# Reading a Helical Interface: A Minibinder on a Histidine Kinase Domain

A histidine is the most distinctive residue of this site. Aromatic, polar and able to hydrogen-bond, it lies among leucines, a proline, an isoleucine and several charged side chains, on a surface built almost wholly from helices. The target is a histidine kinase from Bacillaceae, perhaps one domain of it. The binder is a 66-residue minibinder whose two helices both face the site.

Target sequence: MEQRLEELREQLAPLCRSKAEEMALWGYDQVDPDLIWKVAAEDVRKKRTLKIHQVANAILSMKPNRLMDYLMKEMYRKK

Starting binder sequence: SREELERLKELLETLKRIAEEVEEELEEDEDEEDEEEARQFLRRASKYARRARREARRVLREEEEQ

Predicted structure:
Amino acid sequence: MEQRLEELREQLAPLCRSKAEEMALWGYDQVDPDLIWKVAAEDVRKKRTLKIHQVANAILSMKPNRLMDYLMKEMYRKK
Amino acid sequence: SREELERLKELLETLKRIAEEVEEELEEDEDEEDEEEARQFLRRASKYARRARREARRVLREEEEQ
């Protein structure tokens, strides 16, 4: 699973960059492509599937609220 | 800027590559739920491609004005 996700990360990197730029235009300029990938990968693991269209959908459909929710959870984990 | 155009080009190439792969998978895929998700991606990818082409045209016009 993790090897397949890493392969997909390379293939989908332009989507992550584009989504991060989209978030910056909406005022969320602290979002980088690595964050986009991490959120999309977490969502795909919940579905137990590694098909490329599912990961791509997770990236393209990602909303600012989902990103903020992810960041809040990461802050609590690091505590 | 040139960097903007390169990123837009990369986005368009990636969307095209993935869409072609997904379209091939749809012809072989037996799972209706997965088929719906794949078609949703194709629709979403089409919207992003149109946005990217519009943005590229905007950037090119700005460069001609300078």
């Amino acid at each position: 699973m993790e090897q397949r996700l890493e392969e997909l990360r390379e293939q989908l990197a332009p989507l992550c960059r584009s989504k991060a730029e989209e978030m910056a235009l909406w005022g969320y300029d602290q979002v980088d492509p690595d964050l986009i990938w991490k959120v999309a990968a977490e969502d795909v693991r919940k579905k137990r599937t590694l098909k490329i269209h599912q990961v791509a959908n997770a990236i393209l459909s990602m909303k600012p609220n989902r990103l903020m929710d992810y960041l809040m959870k990461e802050m609590y984990r690091k505590k | 800027s040139r960097e903007e155009l390169e990123r837009l080009k990369e986005l368009l190439e990636t969307l095209k590559r993935i869409a072609e792969e997904v379209e091939e998978e749809l012809e072989e895929d037996e799972d209706e739920e997965d088929e719906e998700e794949a078609r949703q991606f194709l629709r979403r990818a089409s919207k992003y491609a149109r946005r990217a082409r519009r943005e590229a045209r905007r950037v090119l016009r700005e460069e001609e004005e300078q």

The histidine is target His53. Binder helix 1 ran past it toward target Pro14, Leu15 and Arg17; helix 2 covered His53, Asn57 and Leu60. Structures and outcomes alike were computed, and no experiment has confirmed them. Each trial was compared with the baseline, the best design so far, and its edits were carried forward only if the prediction improved.

## 1. Trial 1: L11V + A45V + Y48F

In the L11V + A45V + Y48F variant, the binder's predicted hold on the target was far weaker. In helix 1, Leu11 had packed against target Leu15 and Ser18; Val11 only grazed them and Pro14. In helix 2, Tyr48 had hydrogen-bonded to target Lys19, Glu22 and the backbone of Leu60, but Phe48 made no steady contact, probably because it lacks the hydroxyl. Ala45's slight touch on Leu60 also vanished with Val45. The baseline stood.

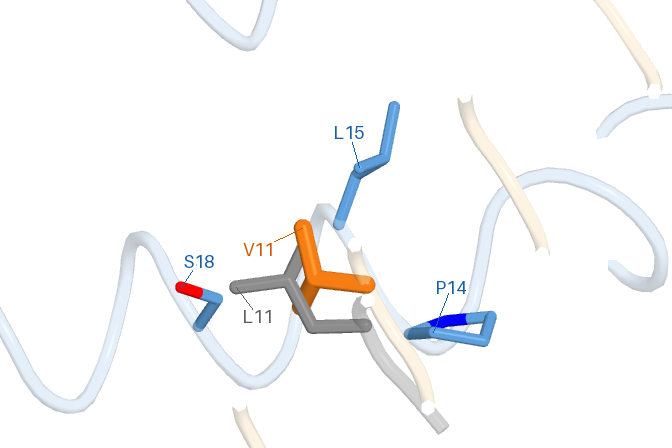
Close-up of L11V with target Pro14, Leu15 and Ser18; the old side chain is gray, the new one orange and the target's residues blue. These views use one predicted model apiece and draw its polar contacts as dashes; the description keeps to bonds found in a majority of the models.

## 2. Trial 2: R7H + E10A + D34Q

Binding after R7H + E10A + D34Q was predicted to be better than that of the baseline. In helix 1, Arg7 had paired with target Glu21, whereas His7 packed on Pro14 and Arg17. Glu10 had formed a salt bridge with target Arg17; Ala10 kept only its packing on Pro14. In helix 2, Asp34 had bridged to Lys51 and hydrogen-bonded to His53, while Gln34 hydrogen-bonded to Lys51 alone. Binder Glu3 now paired with Arg17, so that charge contact may have been relocated rather than lost. All three edits entered the baseline.

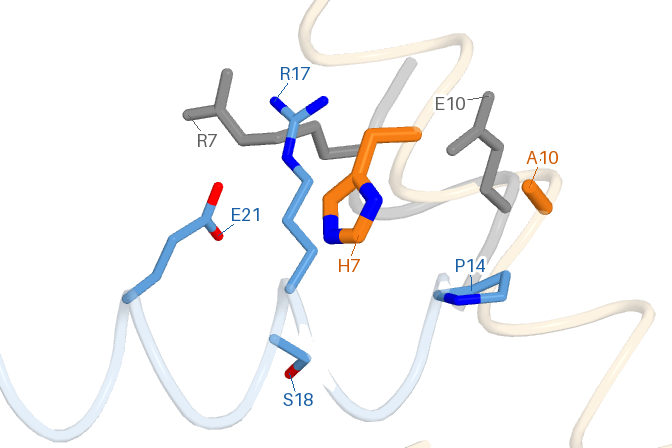
Close-up of R7H and E10A with target Pro14, Arg17, Ser18 and Glu21.

## 3. Trial 3: I18L + E30R + E37D

Consider I18L + E30R + E37D: relative to the baseline, the binder's predicted affinity was lowered. In helix 1, Ile18 had packed on target Ile52 and His53; Leu18 kept Ile52 but exchanged His53 for Leu12 and Leu15. In the loop, Glu30's salt bridge with Lys51 disappeared with Arg30. In helix 2, Glu37 had hydrogen-bonded to Gln54 and, through its backbone, to Asn57. Asp37 merely brushed His53 and Gln54, perhaps because its side chain is shorter. The edits were dropped.

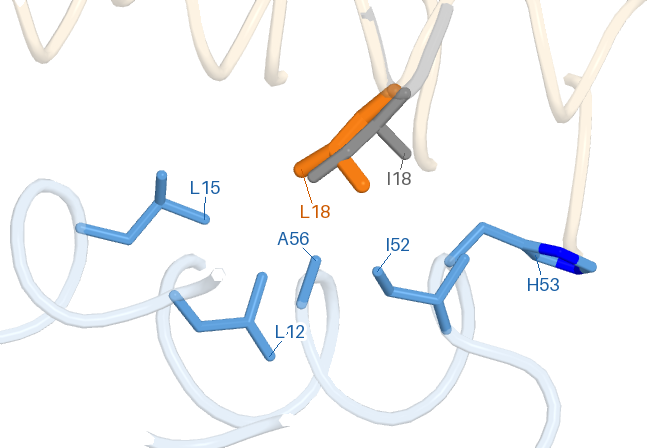
Close-up of I18L with target Leu12, Leu15, Ile52, His53 and Ala56.

## 4. Trial 4: V22A + E30I + Y48N

It seemed that V22A + E30I + Y48N, placed in the baseline, was favorable to predicted binding. Ala22, in helix 1, packed on target His53 as Val22 had. Ile30 gave up the loop's salt bridge with Lys51, and Asn48, in helix 2, gave up Tyr48's hydrogen bonds, only skimming Leu60. Those losses do not explain the gain. Elsewhere, though, binder Ile18 reached Ala56, Glu25 packed on Lys51 and Phe41 packed on Leu60, which may have compensated. The three edits joined the baseline.

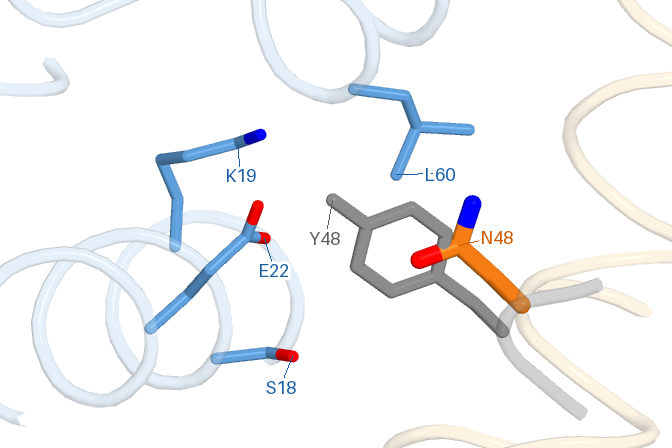
Close-up of Y48N with target Ser18, Lys19, Glu22 and Leu60.

## 5. Trial 5: E3D + A22H + R44E

Swapping in E3D + A22H + R44E left what was predicted to be a far weaker binder. In helix 1, Asp3 kept the salt bridge with target Arg17, and His22 added a hydrogen bond to its packing on His53. In helix 2, Arg44 had hydrogen-bonded to Asn57 and packed on Asn57, Leu60 and Ser61; Glu44 kept only the last two. Binder Glu25 also lost its packing and salt bridge with Lys51, and that lost charge pairing may have contributed. The baseline was kept.

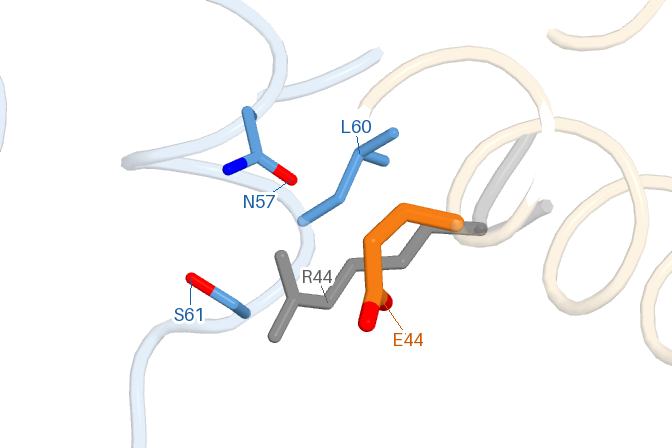
Close-up of R44E with target Asn57, Leu60 and Ser61.

## 6. Trial 6: H7Q + A10D + L15V

In the H7Q + A10D + L15V variant, all in helix 1, the predicted hold on the target was far weaker. His7 had packed on target Pro14 and Arg17, but Gln7 barely met Arg17 and Glu21. Asp10 packed on Pro14 and bridged to Arg17, while binder Glu3 lost its own bridge there. Val15 made slighter contact with target Leu15 than binder Leu15 had, as its smaller side chain might suggest.

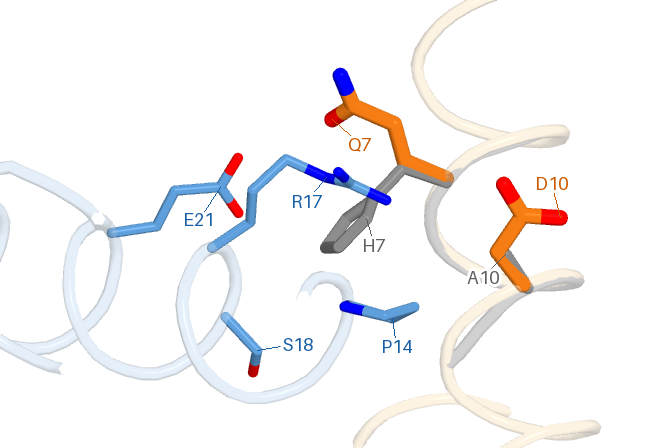
Close-up of H7Q and A10D with target Pro14, Arg17, Ser18 and Glu21.

## 7. Trial 7: L11V + E21G + Q40E

Binding after L11V + E21G + Q40E was predicted to be about on par with that of the baseline. In helix 1, Val11 kept Leu11's packing on target Pro14 but not on Leu15 or Ser18, and Gly21 gave up a faint touch on Ile52. In helix 2, Gln40's hydrogen bond to Asn57 shrank to a light contact with Glu40. A new hydrogen bond from binder His7 to Ser18 may have offset some of this. Without a gain, the baseline was unchanged.

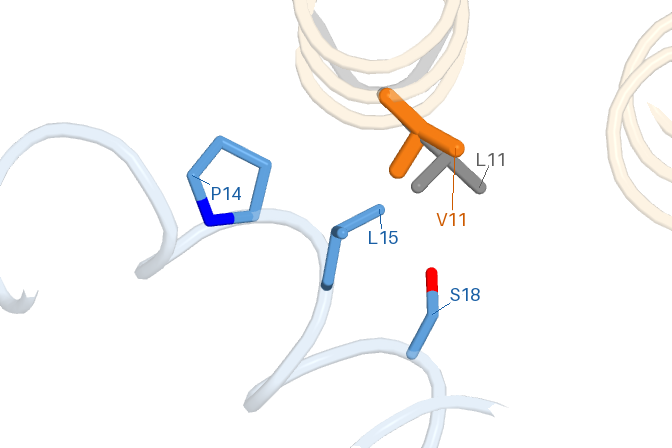
Close-up of L11V with target Pro14, Leu15 and Ser18.

## 8. Trial 8: H7N + A10E + R17E

Consider H7N + A10E + R17E, again all in helix 1: the predicted affinity was lowered relative to the baseline. Asn7 lost His7's packing on target Pro14 and Arg17. Glu10 packed on Pro14 and bridged to Arg17, but binder Glu3 lost its bridge to that residue. Binder Arg17 had only touched target Gln11, and Glu17 found nothing steady. The new acid thus seems to have replaced a charge contact instead of adding one.

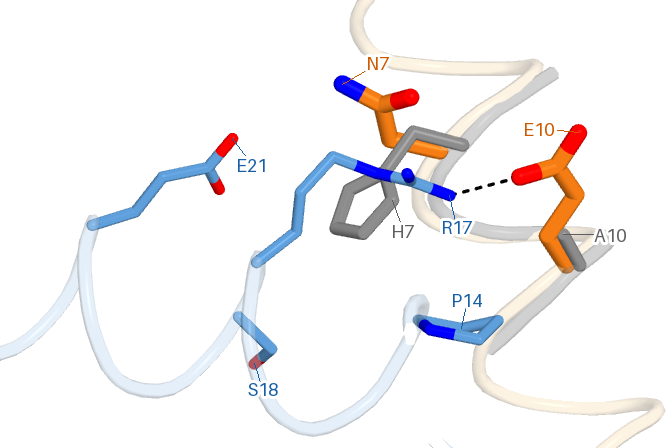
Close-up of H7N and A10E with target Pro14, Arg17, Ser18 and Glu21.

## 9. Trial 9: E3W + E21P + R44Q

It seemed that E3W + E21P + R44Q was strongly unfavorable to predicted binding. In helix 1, Trp3 lost Glu3's salt bridge with target Arg17, and Pro21 lost a slight contact with Ile52. In helix 2, Gln44 kept Arg44's packing on Leu60 but not its contacts with Asn57 and Ser61. Proline fits poorly inside a helix, so E21P may have disturbed more than its own small contact.

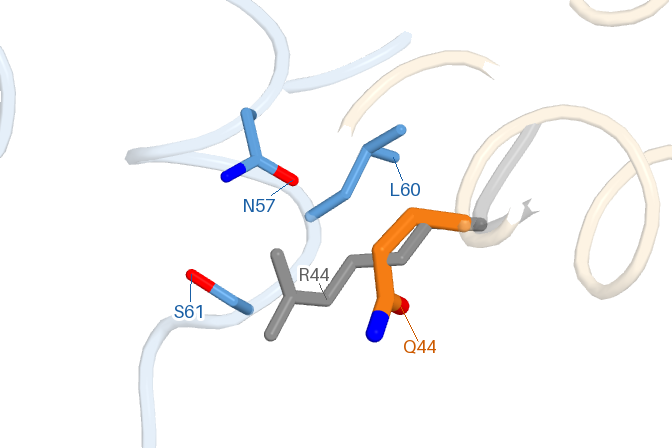
Close-up of R44Q with target Asn57, Leu60 and Ser61.

## 10. Trial 10: L11A + A22V + R44K

Swapping in L11A + A22V + R44K left a far weaker binder, by prediction. In helix 1, Ala11 only grazed target Pro14, Leu15 and Ser18, where Leu11 had packed firmly; its small side chain offers little surface. Val22 still packed on His53. In helix 2, Lys44 hydrogen-bonded to Ser61 but lost Arg44's contacts with Asn57 and Leu60. Nearby, binder Glu3 lost its bridge to Arg17, and Ile18 its packing on Ala56.

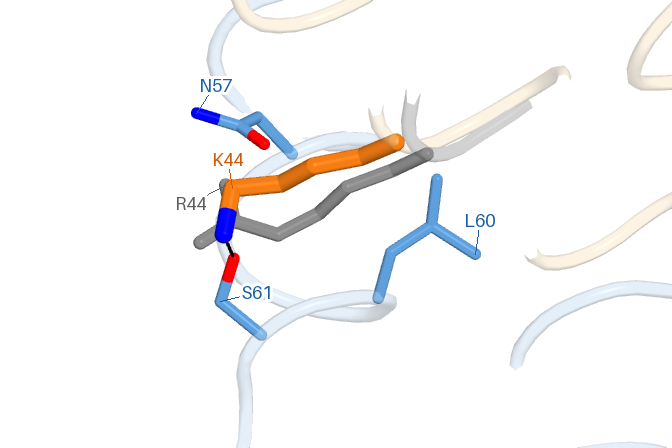
Close-up of R44K with target Asn57, Leu60 and Ser61.

## 11. Trial 11: A10H + A22L + N48Q

In the A10H + A22L + N48Q variant, the predicted hold on the target was weaker. Yet the edited positions lost nothing: in helix 1, His10 packed on target Pro14 and Leu22 on His53, while in helix 2 Gln48 packed on Leu60. The losses fell elsewhere, with binder Ile18 leaving Ala56 and Glu25 its hydrogen bond to His53. Added bulk may have displaced these neighbors.

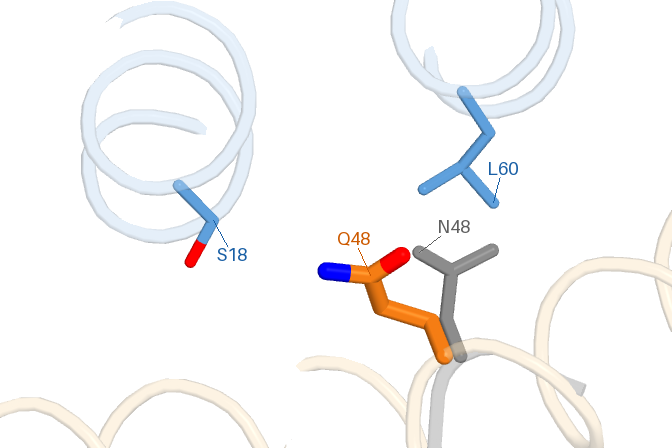
Close-up of N48Q with target Ser18 and Leu60.

## 12. Trial 12: Q34D + Q40N + A45I

Binding after Q34D + Q40N + A45I, all in helix 2, was predicted to be far worse than that of the baseline. Asp34 lost a light touch on target Lys51, and Ile45 grazed Leu60 just as Ala45 had. Gln40 had hydrogen-bonded to Asn57; Asn40, with a shorter side chain, may not have reached it. Binder Glu37 also lost its hydrogen bond to Gln54, and Phe41 its packing on Leu60.

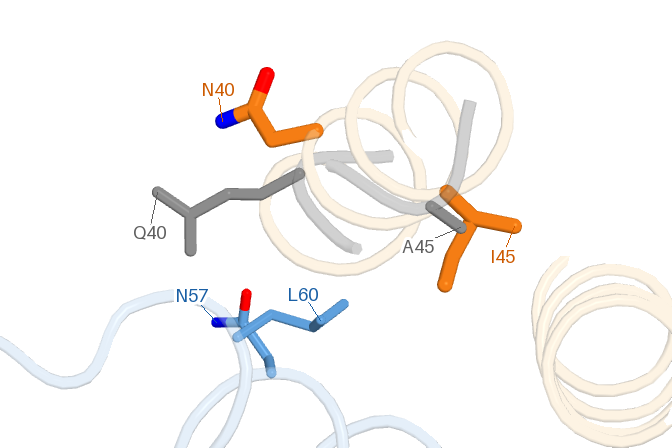
Close-up of A45I and Q40N with target Asn57 and Leu60.

## 13. Trial 13: L11S + E25N + A38N

Consider L11S + E25N + A38N: the predicted affinity was far lower than the baseline's. In helix 1, Leu11 had packed on target Pro14, Leu15 and Ser18, and Glu25 had bridged to Lys51 and hydrogen-bonded to His53. In helix 2, Ala38 had touched His53. The variant's placement was too uncertain for its new contacts to be read. Replacing a greasy side chain and a charged one with neutral polar groups plausibly removed two anchors.

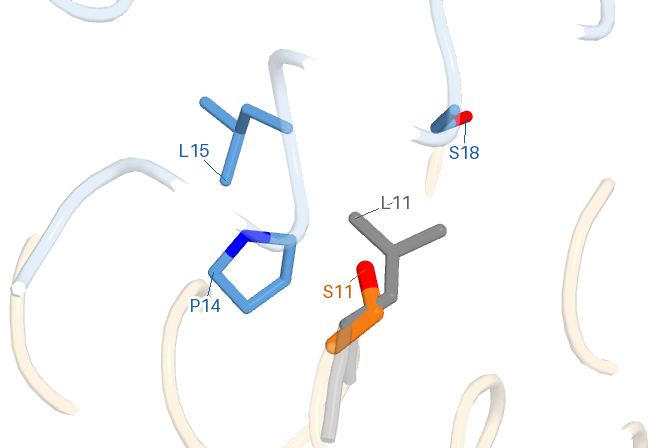
Close-up of L11S, laid onto the earlier design's pose, with target Pro14, Leu15 and Ser18.

## 14. Trial 14: L11I + E21A + F41L

It seemed that L11I + E21A + F41L was strongly unfavorable to predicted binding. In helix 1, Ile11 kept Leu11's packing on target Ser18 but lost Pro14 and Leu15, while Ala21 touched Ile52 much as Glu21 had. In helix 2, Phe41 had packed on His53, Ala56, Asn57 and Leu60. Leu41 lost Leu60, perhaps for want of the larger aromatic ring, though its backbone hydrogen-bonded to Asn57.

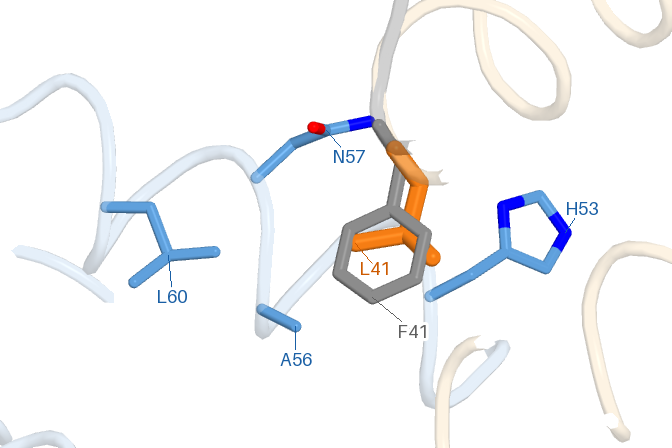
Close-up of F41L with target His53, Ala56, Asn57 and Leu60.

## 15. Trial 15: H7L + E25Q + R44Y

Swapping in H7L + E25Q + R44Y left a weaker binder, by prediction. In helix 1, Leu7 packed on target Arg17 and Glu21 but no longer on Pro14. Gln25 packed on Lys51 and His53, yet, being uncharged, could not keep Glu25's salt bridge. In helix 2, Tyr44 matched Arg44's packing on Asn57, Leu60 and Ser61 without its hydrogen bond to Asn57. Binder Glu3 also lost its bridge to Arg17.

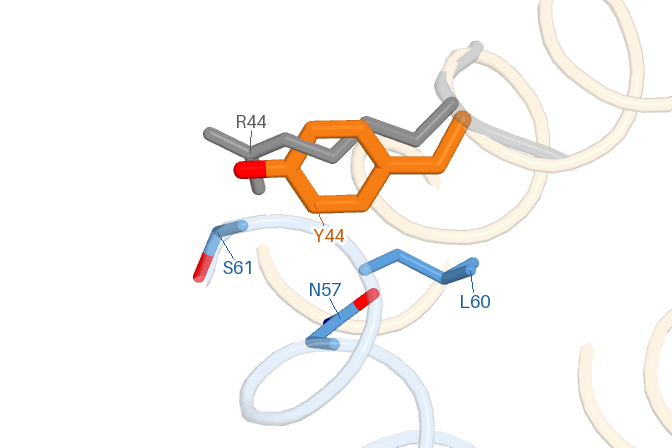
Close-up of R44Y with target Asn57, Leu60 and Ser61.

## 16. Trial 16: A10Q + F41H + R51K

In the A10Q + F41H + R51K variant, the predicted hold on the target was far weaker. Ala10, in helix 1, had only brushed target Pro14. In helix 2, Phe41 had packed on His53, Ala56, Asn57 and Leu60, and Arg51 had bridged to Glu22. No new contact could be assigned with confidence. Histidine is more polar than phenylalanine, which may suit this partly greasy patch less well.

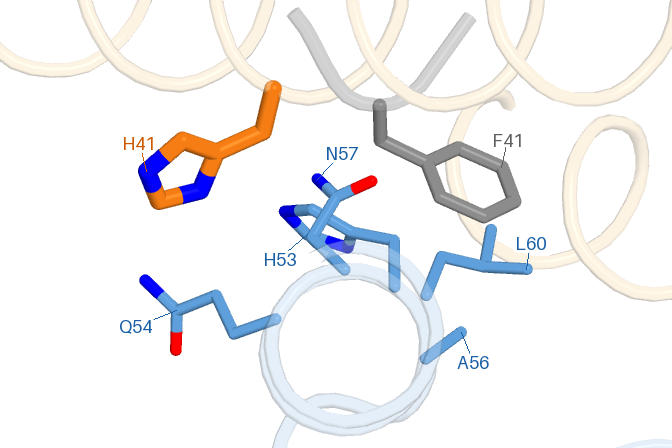
Close-up of F41H with target His53, Gln54, Ala56, Asn57 and Leu60.

## 17. Trial 17: A10F + R44Q + N48I

Binding after A10F + R44Q + N48I was predicted to be worse than that of the baseline. Phe10, in helix 1, packed on target Pro14, and Ile48, in helix 2, packed on Leu60, both firmer contacts than before. Gln44, however, kept only Leu60 from Arg44's set, losing Asn57 and Ser61. Its shorter side chain may have cost more than the added greasy contacts returned.

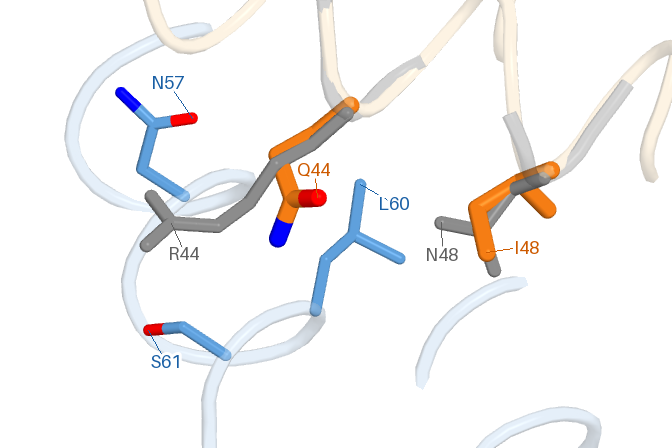
Close-up of R44Q and N48I with target Asn57, Leu60 and Ser61.

## 18. Trial 18: Q34W + A38T + F41L

Consider Q34W + A38T + F41L, all in helix 2: the predicted affinity was far lower than the baseline's. Trp34 packed on target Gln54, and Thr38 touched His53 as lightly as Ala38 had. Leu41 again lost Phe41's packing on Leu60, consistent with its smaller side chain. Binder Glu37 lost its hydrogen bond to Gln54, and Glu25 its hydrogen bond to His53.

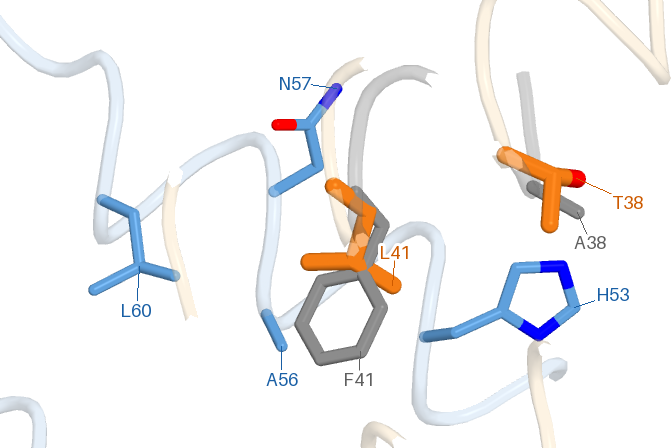
Close-up of F41L and A38T with target His53, Ala56, Asn57 and Leu60.

## 19. Trial 19: H7F + L15Y + R44E

It seemed that H7F + L15Y + R44E was strongly unfavorable to predicted binding. In helix 1, Phe7 kept His7's packing on target Pro14 and Arg17 and added Ser18, while Tyr15 still packed on target Leu15. In helix 2, Glu44 only grazed Leu60, losing Arg44's hydrogen bond to Asn57 and its wider packing. Reversing the charge at position 44 may have contributed.

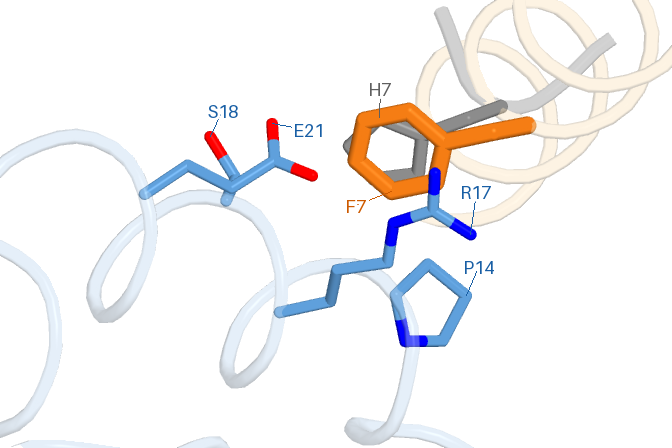
Close-up of H7F with target Pro14, Arg17, Ser18 and Glu21.

## The best design

The best design was the baseline set in trial 4, carrying R7H, E10A, V22A, E30I, D34Q and Y48N. It was predicted to bind far better than the starting design.

Final binder sequence: SREELEHLKALLETLKRIAEEAEEELEEDIDEEQEEEARQFLRRASKNARRARREARRVLREEEEQ

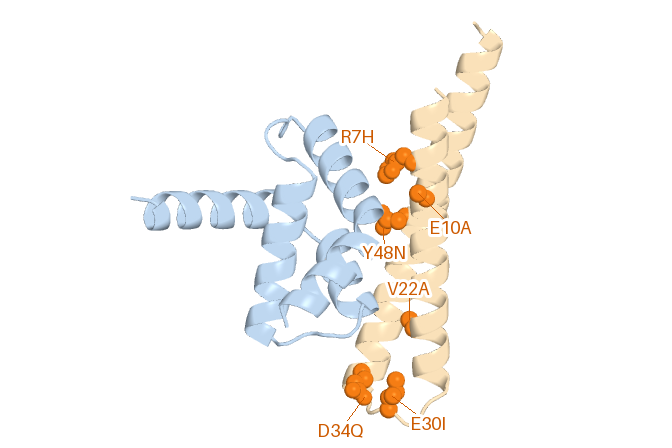
The whole final complex, with the target pale blue, the binder pale orange and the side chains that differ from the start shown as orange spheres.

## What this target wants from a binder

Edits always came in threes, so these lessons are what the predictions favor, not isolated effects. In helix 1, they favor leucine at position 11, against target Pro14, Leu15 and Ser18: isoleucine, alanine and serine appeared only in far weaker variants, though valine once came without a loss. Histidine at 7 outlasted glutamine, asparagine, leucine and phenylalanine. Acids at 3 and 25 suit the positive charges of Arg17 and Lys51.

In helix 2, phenylalanine at 41 is favored across His53, Ala56, Asn57 and Leu60; leucine and histidine came only with large losses. Arginine at 44 combines packing with a hydrogen bond to Asn57, and none of its four replacements kept both. Glutamine at 40 also serves Asn57, although glutamate there came without a net loss.

Small residues are favored at 10 and 22, where every larger replacement tried on the final design accompanied a loss, even when it gained contacts. The predictions therefore advise against filling space for its own sake, placing proline within helix 1, or trading away the groups that meet Asn57, Leu60 and Lys51. A lost contact is not always costly, however: Tyr48 and Glu30 gave up polar contacts in a set that improved the prediction.